The target is thiamine biosynthesis protein ThiS from unclassified Gammaproteobacteria.

Target sequence: MRITLNNEIMELDDDHSLLAVLTKRGFDQAYYAAAVNRHFIPRSLHGETLLKEGDVIEIISPMQGG

Starting minibinder sequence: PIVITEEVMDAIVEKNLAKAVRLLKAMMAAYQKVKKDPELRKQKTITVTVDGETYVFSRSKAEELIDLLAKKVTEERAKLAQ

The predicted pose of the binder on its target:
């Protein structure tokens, strides 16, 4: 399954949760904000937010360049 | 120092979204340092500087305030992107 993360296409294997994407990209080490298809997703919901093909994820973090 | 309230957030987001994003990132970075440093956790407030201005917010409400600003920034970005 393919999604877009900050203008970069990313392939997901078996865990399609927003939390899995954030962990794979190393965001588990920082406080951050995430949106799916331009809707803000509170941090408490990242683990239960399931992504679908073509979803667009935007992340704001002080530790990542954009 | 300027106390970070919802009204302050709304004003910054409306007038200068880029500054709002810089403030959000500064709050995140400062809060992360507090989470990792037991001595900083003794302080009741967190202070950040953005564009030469000093802002202050409650450590006990830091996550709530960061999420609130993040939501406002996300909504404003969505409006500008259509």
């Amino acid at each position: 399954m393919r999604i877009t993360l900050n203008n970069e296409i990313m392939e997901l294997d078996d865990d399609h949760s927003l939390l899995a994407v954030l962990t794979k990209r190393g965001f588990d080490q920082a406080y951050y904000a995430a949106a799916v298809n331009r809707h803000f997703i509170p941090r408490s919901l990242h683990g239960e937010t399931l992504l679908k093909e073509g979803d667009v994820i935007e992340i704001i973090s002080p530790m990542q360049g954009g | 120092p300027i106390v970070i309230t919802e009204e302050v957030m709304d004003a910054i987001v409306e007038k200068n979204l880029a500054k709002a994003v810089r403030l959000l990132k500064a709050m995140m970075a400062a809060y992360q340092k507090v989470k990792k440093d037991p001595e900083l956790r003794k302080q009741k407030t967190i202070t950040v500087t953005v564009d030469g201005e000093t802002y202050v917010f409650s450590r006990s409400k830091a996550e709530e305030l960061i999420d609130l600003l993040a939501k406002k920034v996300t909504e404003e970005r969505a409006k500008l992107a259509q």

Every structure and outcome here is computed, and none has experimental confirmation.

The first design gives the binder lysine in place of Glu7, methionine in place of Tyr31 and asparagine in place of Gln32. Glu7 has no steady contact, the binder's Tyr31 rests on the target's own Tyr31, and Gln32 touches target Ala30. As modelled, the set is a gain for binding, and it becomes the current lead. Lys7 stays off the interface, Met31 keeps the tyrosine contact, and Asn32 adds packing on target Tyr31 and a hydrogen bond to its backbone. The closer fit around that tyrosine may help, though no edit is isolated.

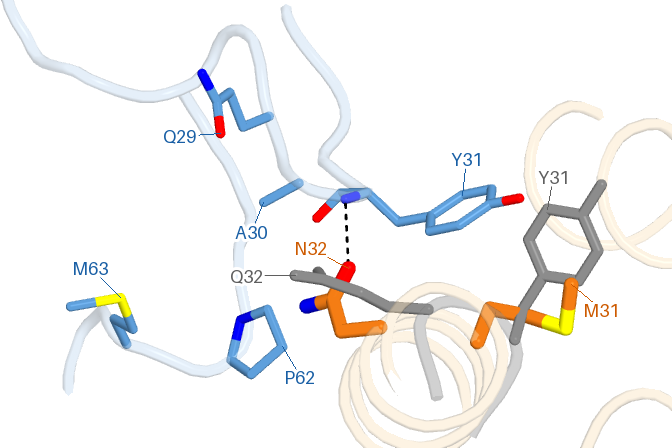
Binder Asn32 and Met31 in place of Gln32 and Tyr31, near target Ala30 and Tyr31, with old side chains gray, new ones orange and target residues blue. These views use one predicted model apiece and draw its polar contacts as dashes; some don't hold up in repeat predictions, and the text doesn't count them.

Next come isoleucine in place of Met28, threonine in place of Glu63 and tyrosine in place of Ala78. Met28 lies across target Tyr31, Tyr32, Ala33, Ile60 and Pro62, Glu63 hydrogen-bonds to target Tyr31, and Ala78 meets target Arg38. Against ThiS, this variant is a worse predicted binder than the current lead. Ile28 misses target Ala33 and Thr63 only grazes the tyrosine. These shorter side chains probably lose more than Tyr78 gains by hydrogen-bonding to target Glu58.

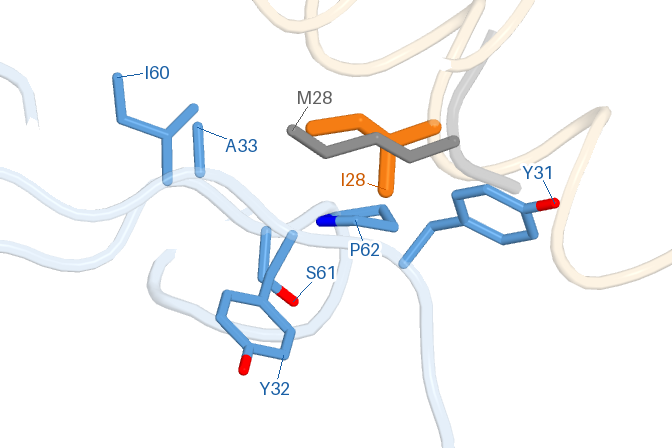
Isoleucine in place of binder Met28, with target Tyr31, Ala33, Ile60 and Pro62.

Another design pairs isoleucine in place of Met28 with tyrosine in place of Lys35 and methionine in place of Ala78. Met28 covers its broad patch, Lys35 brushes target Gln29 and Ala30, and Ala78 sits on target Arg38. Versus the current lead, it is predicted to bind far worse. No reliable pose emerges, so contacts cannot explain the drop.

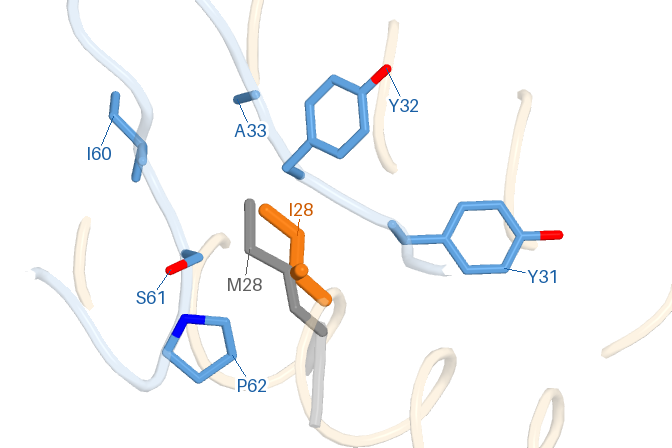
Isoleucine in place of binder Met28, among target Tyr31, Tyr32, Ile60 and Pro62.

Phenylalanine in place of Met31, which touches target Tyr31, comes with glycine in place of Ala78, which touches target Arg38. In the prediction, the pair is a loss for binding. Phe31 keeps its partner and binder Asp67 gains a hydrogen bond to it, but Gly78 hardly reaches the arginine. Glycine may also loosen the binder's fourth helix.

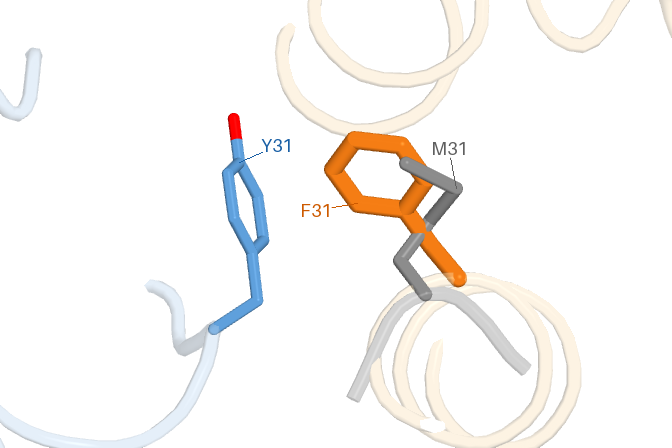
Phenylalanine in place of binder Met31, beside target Tyr31.

The following design has methionine in place of Leu24, arginine in place of Lys25 and isoleucine in place of Lys35. Leu24 touches target Ile60 and Lys35 is at the fringe. Lys25 runs along target Ile60, Ser61 and Pro62, hydrogen-bonding to the backbone of Gln64 and Gly65. Toward the target, this is a poorer computed binder than the current lead. Met24 keeps its contact and Ile35 reaches target Tyr31, but Arg25 bonds to the backbone of target Ser61 instead, and binder Met28 slips off target Ile60. A weaker hold on the target's C-terminal stretch may be responsible.

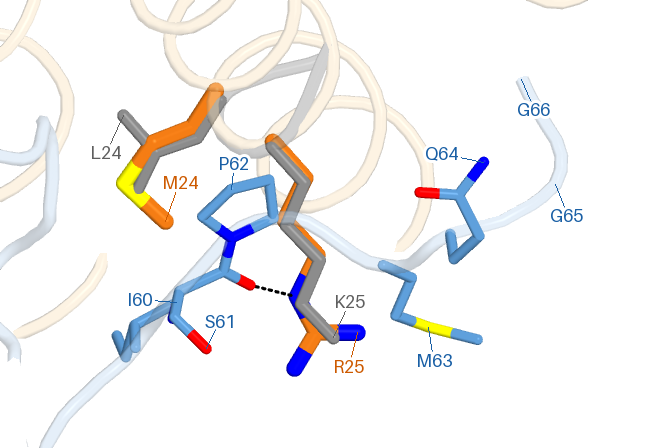
Arginine in place of binder Lys25 and methionine in place of Leu24, along target Ile60 through Gly66.

Leucine goes in place of Asn32, which packs on target Ala30 and Tyr31 and bonds to the latter's backbone. Compared with the current lead, it is expected to bind about equally well, and it is not kept. Leu32 retains the packing without the hydrogen bond, while binder Val21 and Arg77 pick up target Gly66. The bond therefore seems dispensable, or is offset by the new contacts.

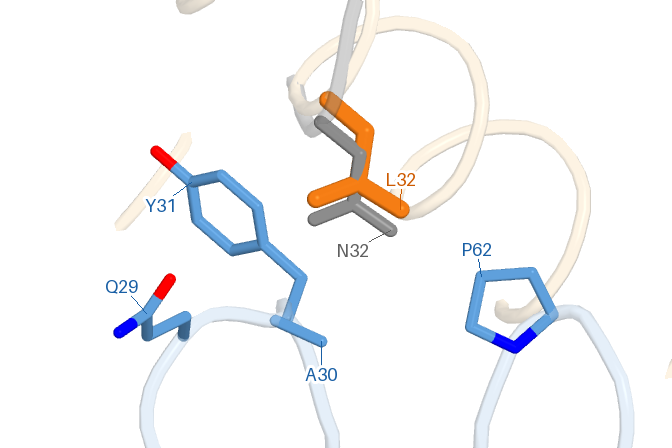
Leucine in place of binder Asn32, near target Ala30 and Tyr31.

One design puts glycine in place of both Lys25 and Met28, and phenylalanine in place of Met31. Together the old residues span the target from Tyr31 to the loop after Ile60. The modelled effect is a large loss for binding. The pose shifts, the glycines scarcely touch the target, Phe31 has no steady partner, and binder Asn32 loses its hydrogen bond. Stripping these side chains probably removes the surface that seats the binder's second helix.

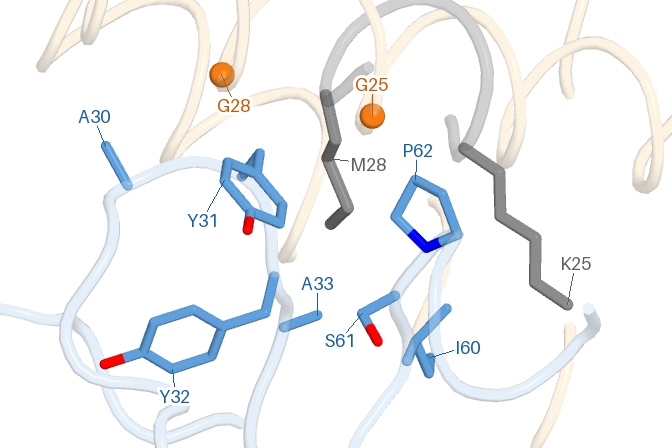
Glycine in place of binder Met28 and Lys25, opposite target Tyr31, Ile60 and Pro62.

Arginine in place of Met28 is combined with glutamate in place of Lys71 and isoleucine in place of Arg77. Met28 fills the central patch, Lys71 lies on target Phe40, and Arg77 on target Ile60. For ThiS, the variant is a far worse predicted binder than the current lead. It has no dependable pose. Burying a charge in the largely nonpolar site of Met28 is a plausible cause, but the other edits may contribute.

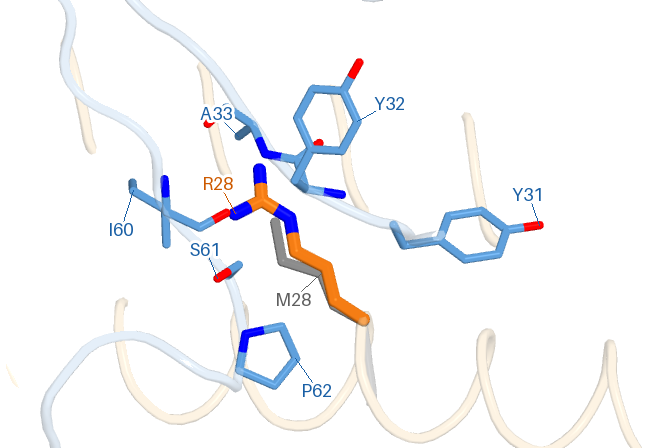
Arginine in place of binder Met28, laid onto the earlier design's pose, with target Tyr31, Ala33, Ile60 and Pro62.

Proline in place of Lys71 changes a residue that leans on target Phe40. Versus the current lead, this design binds worse in the model. Pro71 still touches the ring, but binder Asp67 loses it and Met28 loses target Ile60. Proline lacks the backbone NH a helix needs, so it probably distorts the fourth helix.

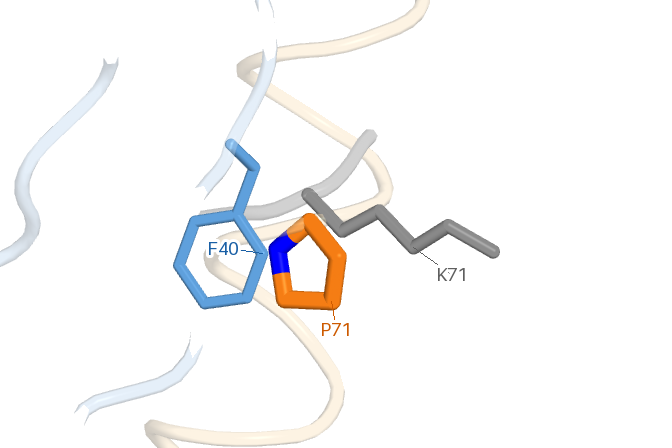
Proline in place of binder Lys71, next to target Phe40.

The next edits are tyrosine in place of Met31, leucine in place of Glu63 and serine in place of Arg77. Met31 and Glu63 both engage target Tyr31, and Arg77 meets target Ile60. As computed, they are a large loss for binding. Leu63 packs on target Tyr31 and Arg43 but cannot hydrogen-bond through its side chain, while binder Tyr31 and Ser77 make no steady contact. Losses on both helices likely add up.

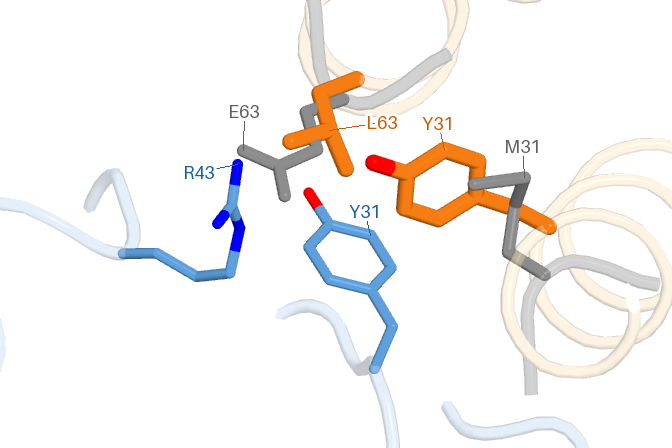
Leucine in place of binder Glu63 and tyrosine in place of Met31, with target Tyr31 and Arg43.

Tyrosine in place of Lys71 again alters a neighbor of target Phe40. Against the target, this variant is about as good a predicted binder as the current lead, which stays. Tyr71 packs on the same ring and adds no partner, suggesting that the lysine's charge is not essential.

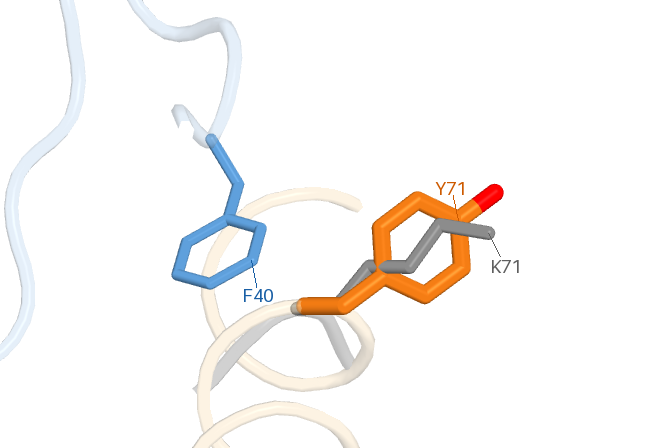
Tyrosine in place of binder Lys71, next to target Phe40.

A further design carries serine in place of Asn32, leucine in place of Ala70 and isoleucine in place of Ala78. Asn32 holds target Ala30 and Tyr31, Ala70 faces target Phe40, and Ala78 faces target Arg38. Relative to the current lead, it is predicted to bind far worse. The complex cannot be placed with confidence. Larger side chains at the alanine sites may crowd the interface, but no contacts are available to check this.

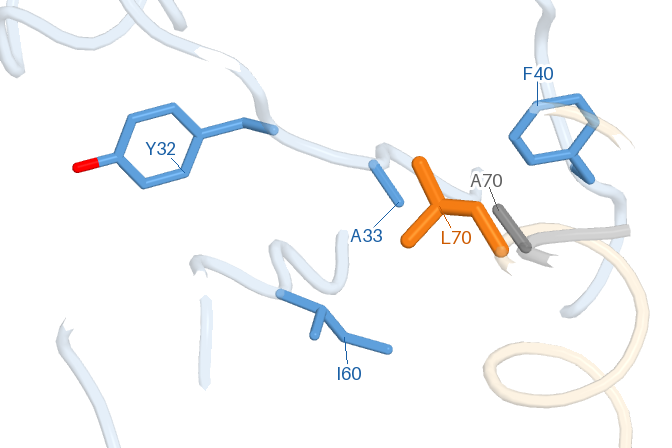
Leucine in place of binder Ala70, with target Ala33, Phe40 and Ile60.

Glutamate in place of Asp67 lengthens a side chain that touches target Phe40. By the prediction, this edit is a gain for binding, and the design becomes the current lead. Glu67 keeps that contact, adds target Pro42 and hydrogen-bonds to the backbone of target Arg43. The extra methylene apparently brings the same charge within reach of the start of a target helix, where free backbone NH groups suit a carboxylate.

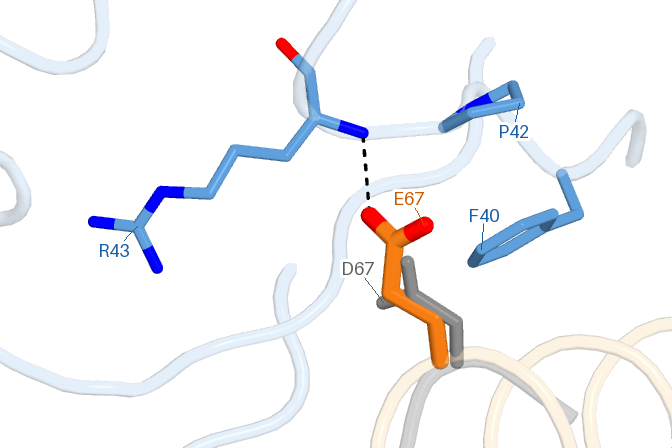
Glutamate in place of binder Asp67, with target Phe40, Pro42 and Arg43.

Valine in place of Ile66 shortens a residue resting on target Tyr31. Toward ThiS, the variant is a worse modelled binder than the current lead. Val66 makes no steady contact, so it is probably too short to support the ring.

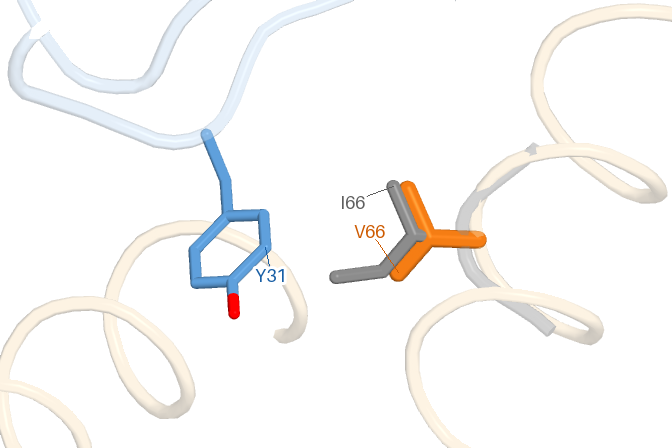
Valine in place of binder Ile66, near target Tyr31.

Tyrosine in place of Ile66 brings a larger side chain to that same contact with target Tyr31. Versus the current lead, it is computed to bind about equally well, so isoleucine stays. Tyr66 packs on target Tyr31 and Tyr32 and bonds to the latter's backbone. As with valine, binder Met28 loses target Ala33 and Lys35 loses a backbone bond to target Gln29, but here the new contacts may compensate.

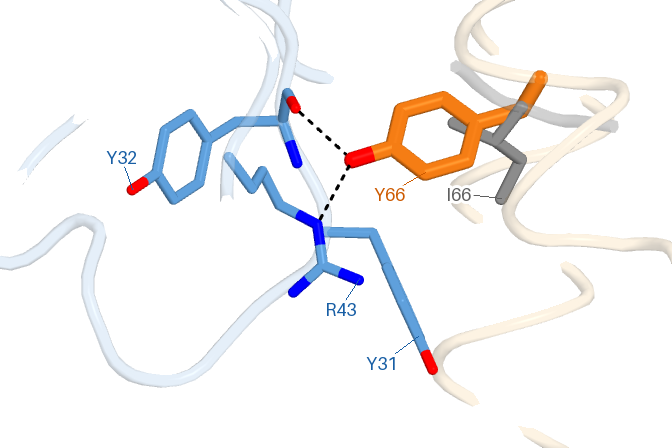
Tyrosine in place of binder Ile66, with target Tyr31, Tyr32 and Arg43.

Lysine in place of Met31, a partner of target Tyr31, accompanies tyrosine in place of Ala78, a partner of target Arg38. In the model, the pair is a large loss for binding. Both contacts persist and Tyr78 hydrogen-bonds to target Glu58, yet binder Met28 leaves target Tyr31 and Ala81 leaves target Arg38. Either the new charge or the added bulk could be unsettling the fit.

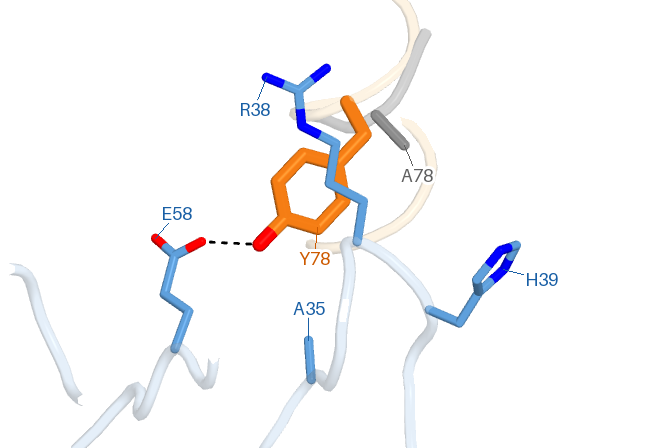
Tyrosine in place of binder Ala78, with target Arg38, His39 and Glu58.

Another design has tyrosine in place of Ala29, which touches target Pro62, and isoleucine in place of Lys71, which touches target Phe40. Against the target, it is a worse predicted binder than the current lead. Both new residues keep those partners, but binder Glu67 loses its bond to the backbone of target Arg43, which may account for the decline.

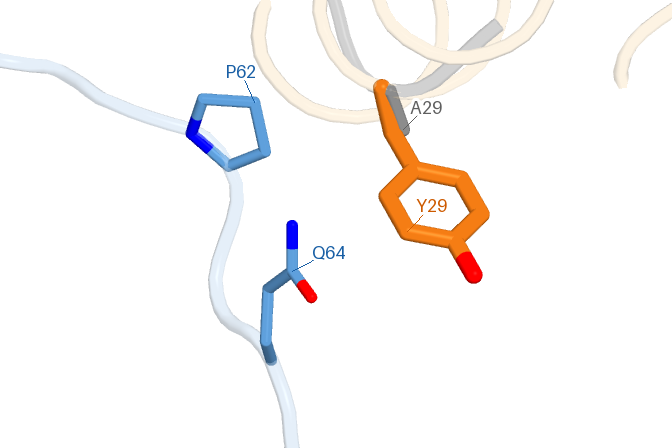
Tyrosine in place of binder Ala29, near target Pro62 and Gln64.

Leucine in place of Lys35 comes with isoleucine in place of Thr74. In the current lead, Lys35 packs on target Tyr31 and bonds to the backbone of target Gln29, while Thr74 touches target Phe40. Versus that lead, this design is predicted to bind better, and it takes over. Leu35 keeps only the tyrosine contact, Ile74 reaches target Ala35 and Ile60 as well as Phe40, and binder Arg77 gains a bond to the backbone of target Gly65. Isoleucine likely fills this nonpolar patch better than threonine, though the edits are not separated.

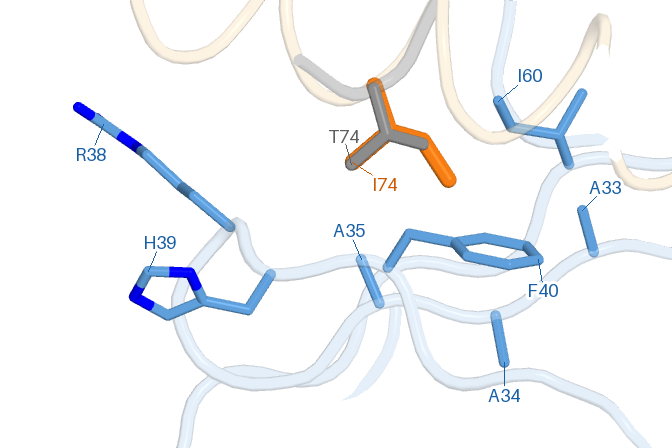
Isoleucine in place of binder Thr74, with target Ala35, Phe40 and Ile60.

This design is the best overall, carrying Lys7, Met31, Asn32, Leu35, Glu67 and Ile74. Its interface is modelled with confidence, and it is predicted to bind far better than the start.

Final sequence: PIVITEKVMDAIVEKNLAKAVRLLKAMMAAMNKVLKDPELRKQKTITVTVDGETYVFSRSKAEELIELLAKKVIEERAKLAQ

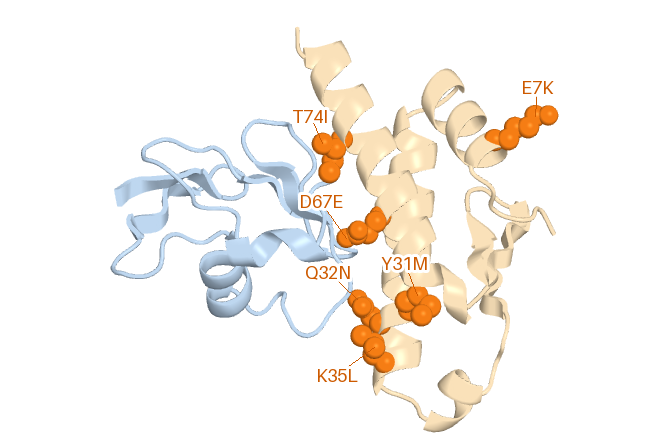
The whole final complex, with the target pale blue, the binder pale orange and side chains that differ from the start as orange spheres.

The predictions favor a binder that covers target Tyr31, Phe40, Ile60 and Pro62 with mostly nonpolar side chains and hydrogen-bonds to the backbone around them. On the second helix, long, flexible Met28 is central, with Leu24, Lys25 and Ala29 along the target's C-terminal stretch. Met31, Leu35 and asparagine or leucine at 32 surround target Tyr31. On the fourth helix, position 66 needs the reach of isoleucine or tyrosine, and glutamate beats aspartate at 67, the only gain isolated to one edit. Isoleucine appears to suit 74, while 71 accepts lysine or tyrosine.

The predictions argue against valine at 66 and proline at 71. Every design replacing Met28, Glu63, Ala70, Arg77 or Ala78 also fares worse, although always alongside other edits, so keeping them is the cautious choice. A new hydrogen bond does not by itself promise better predicted binding, particularly when existing packing is lost.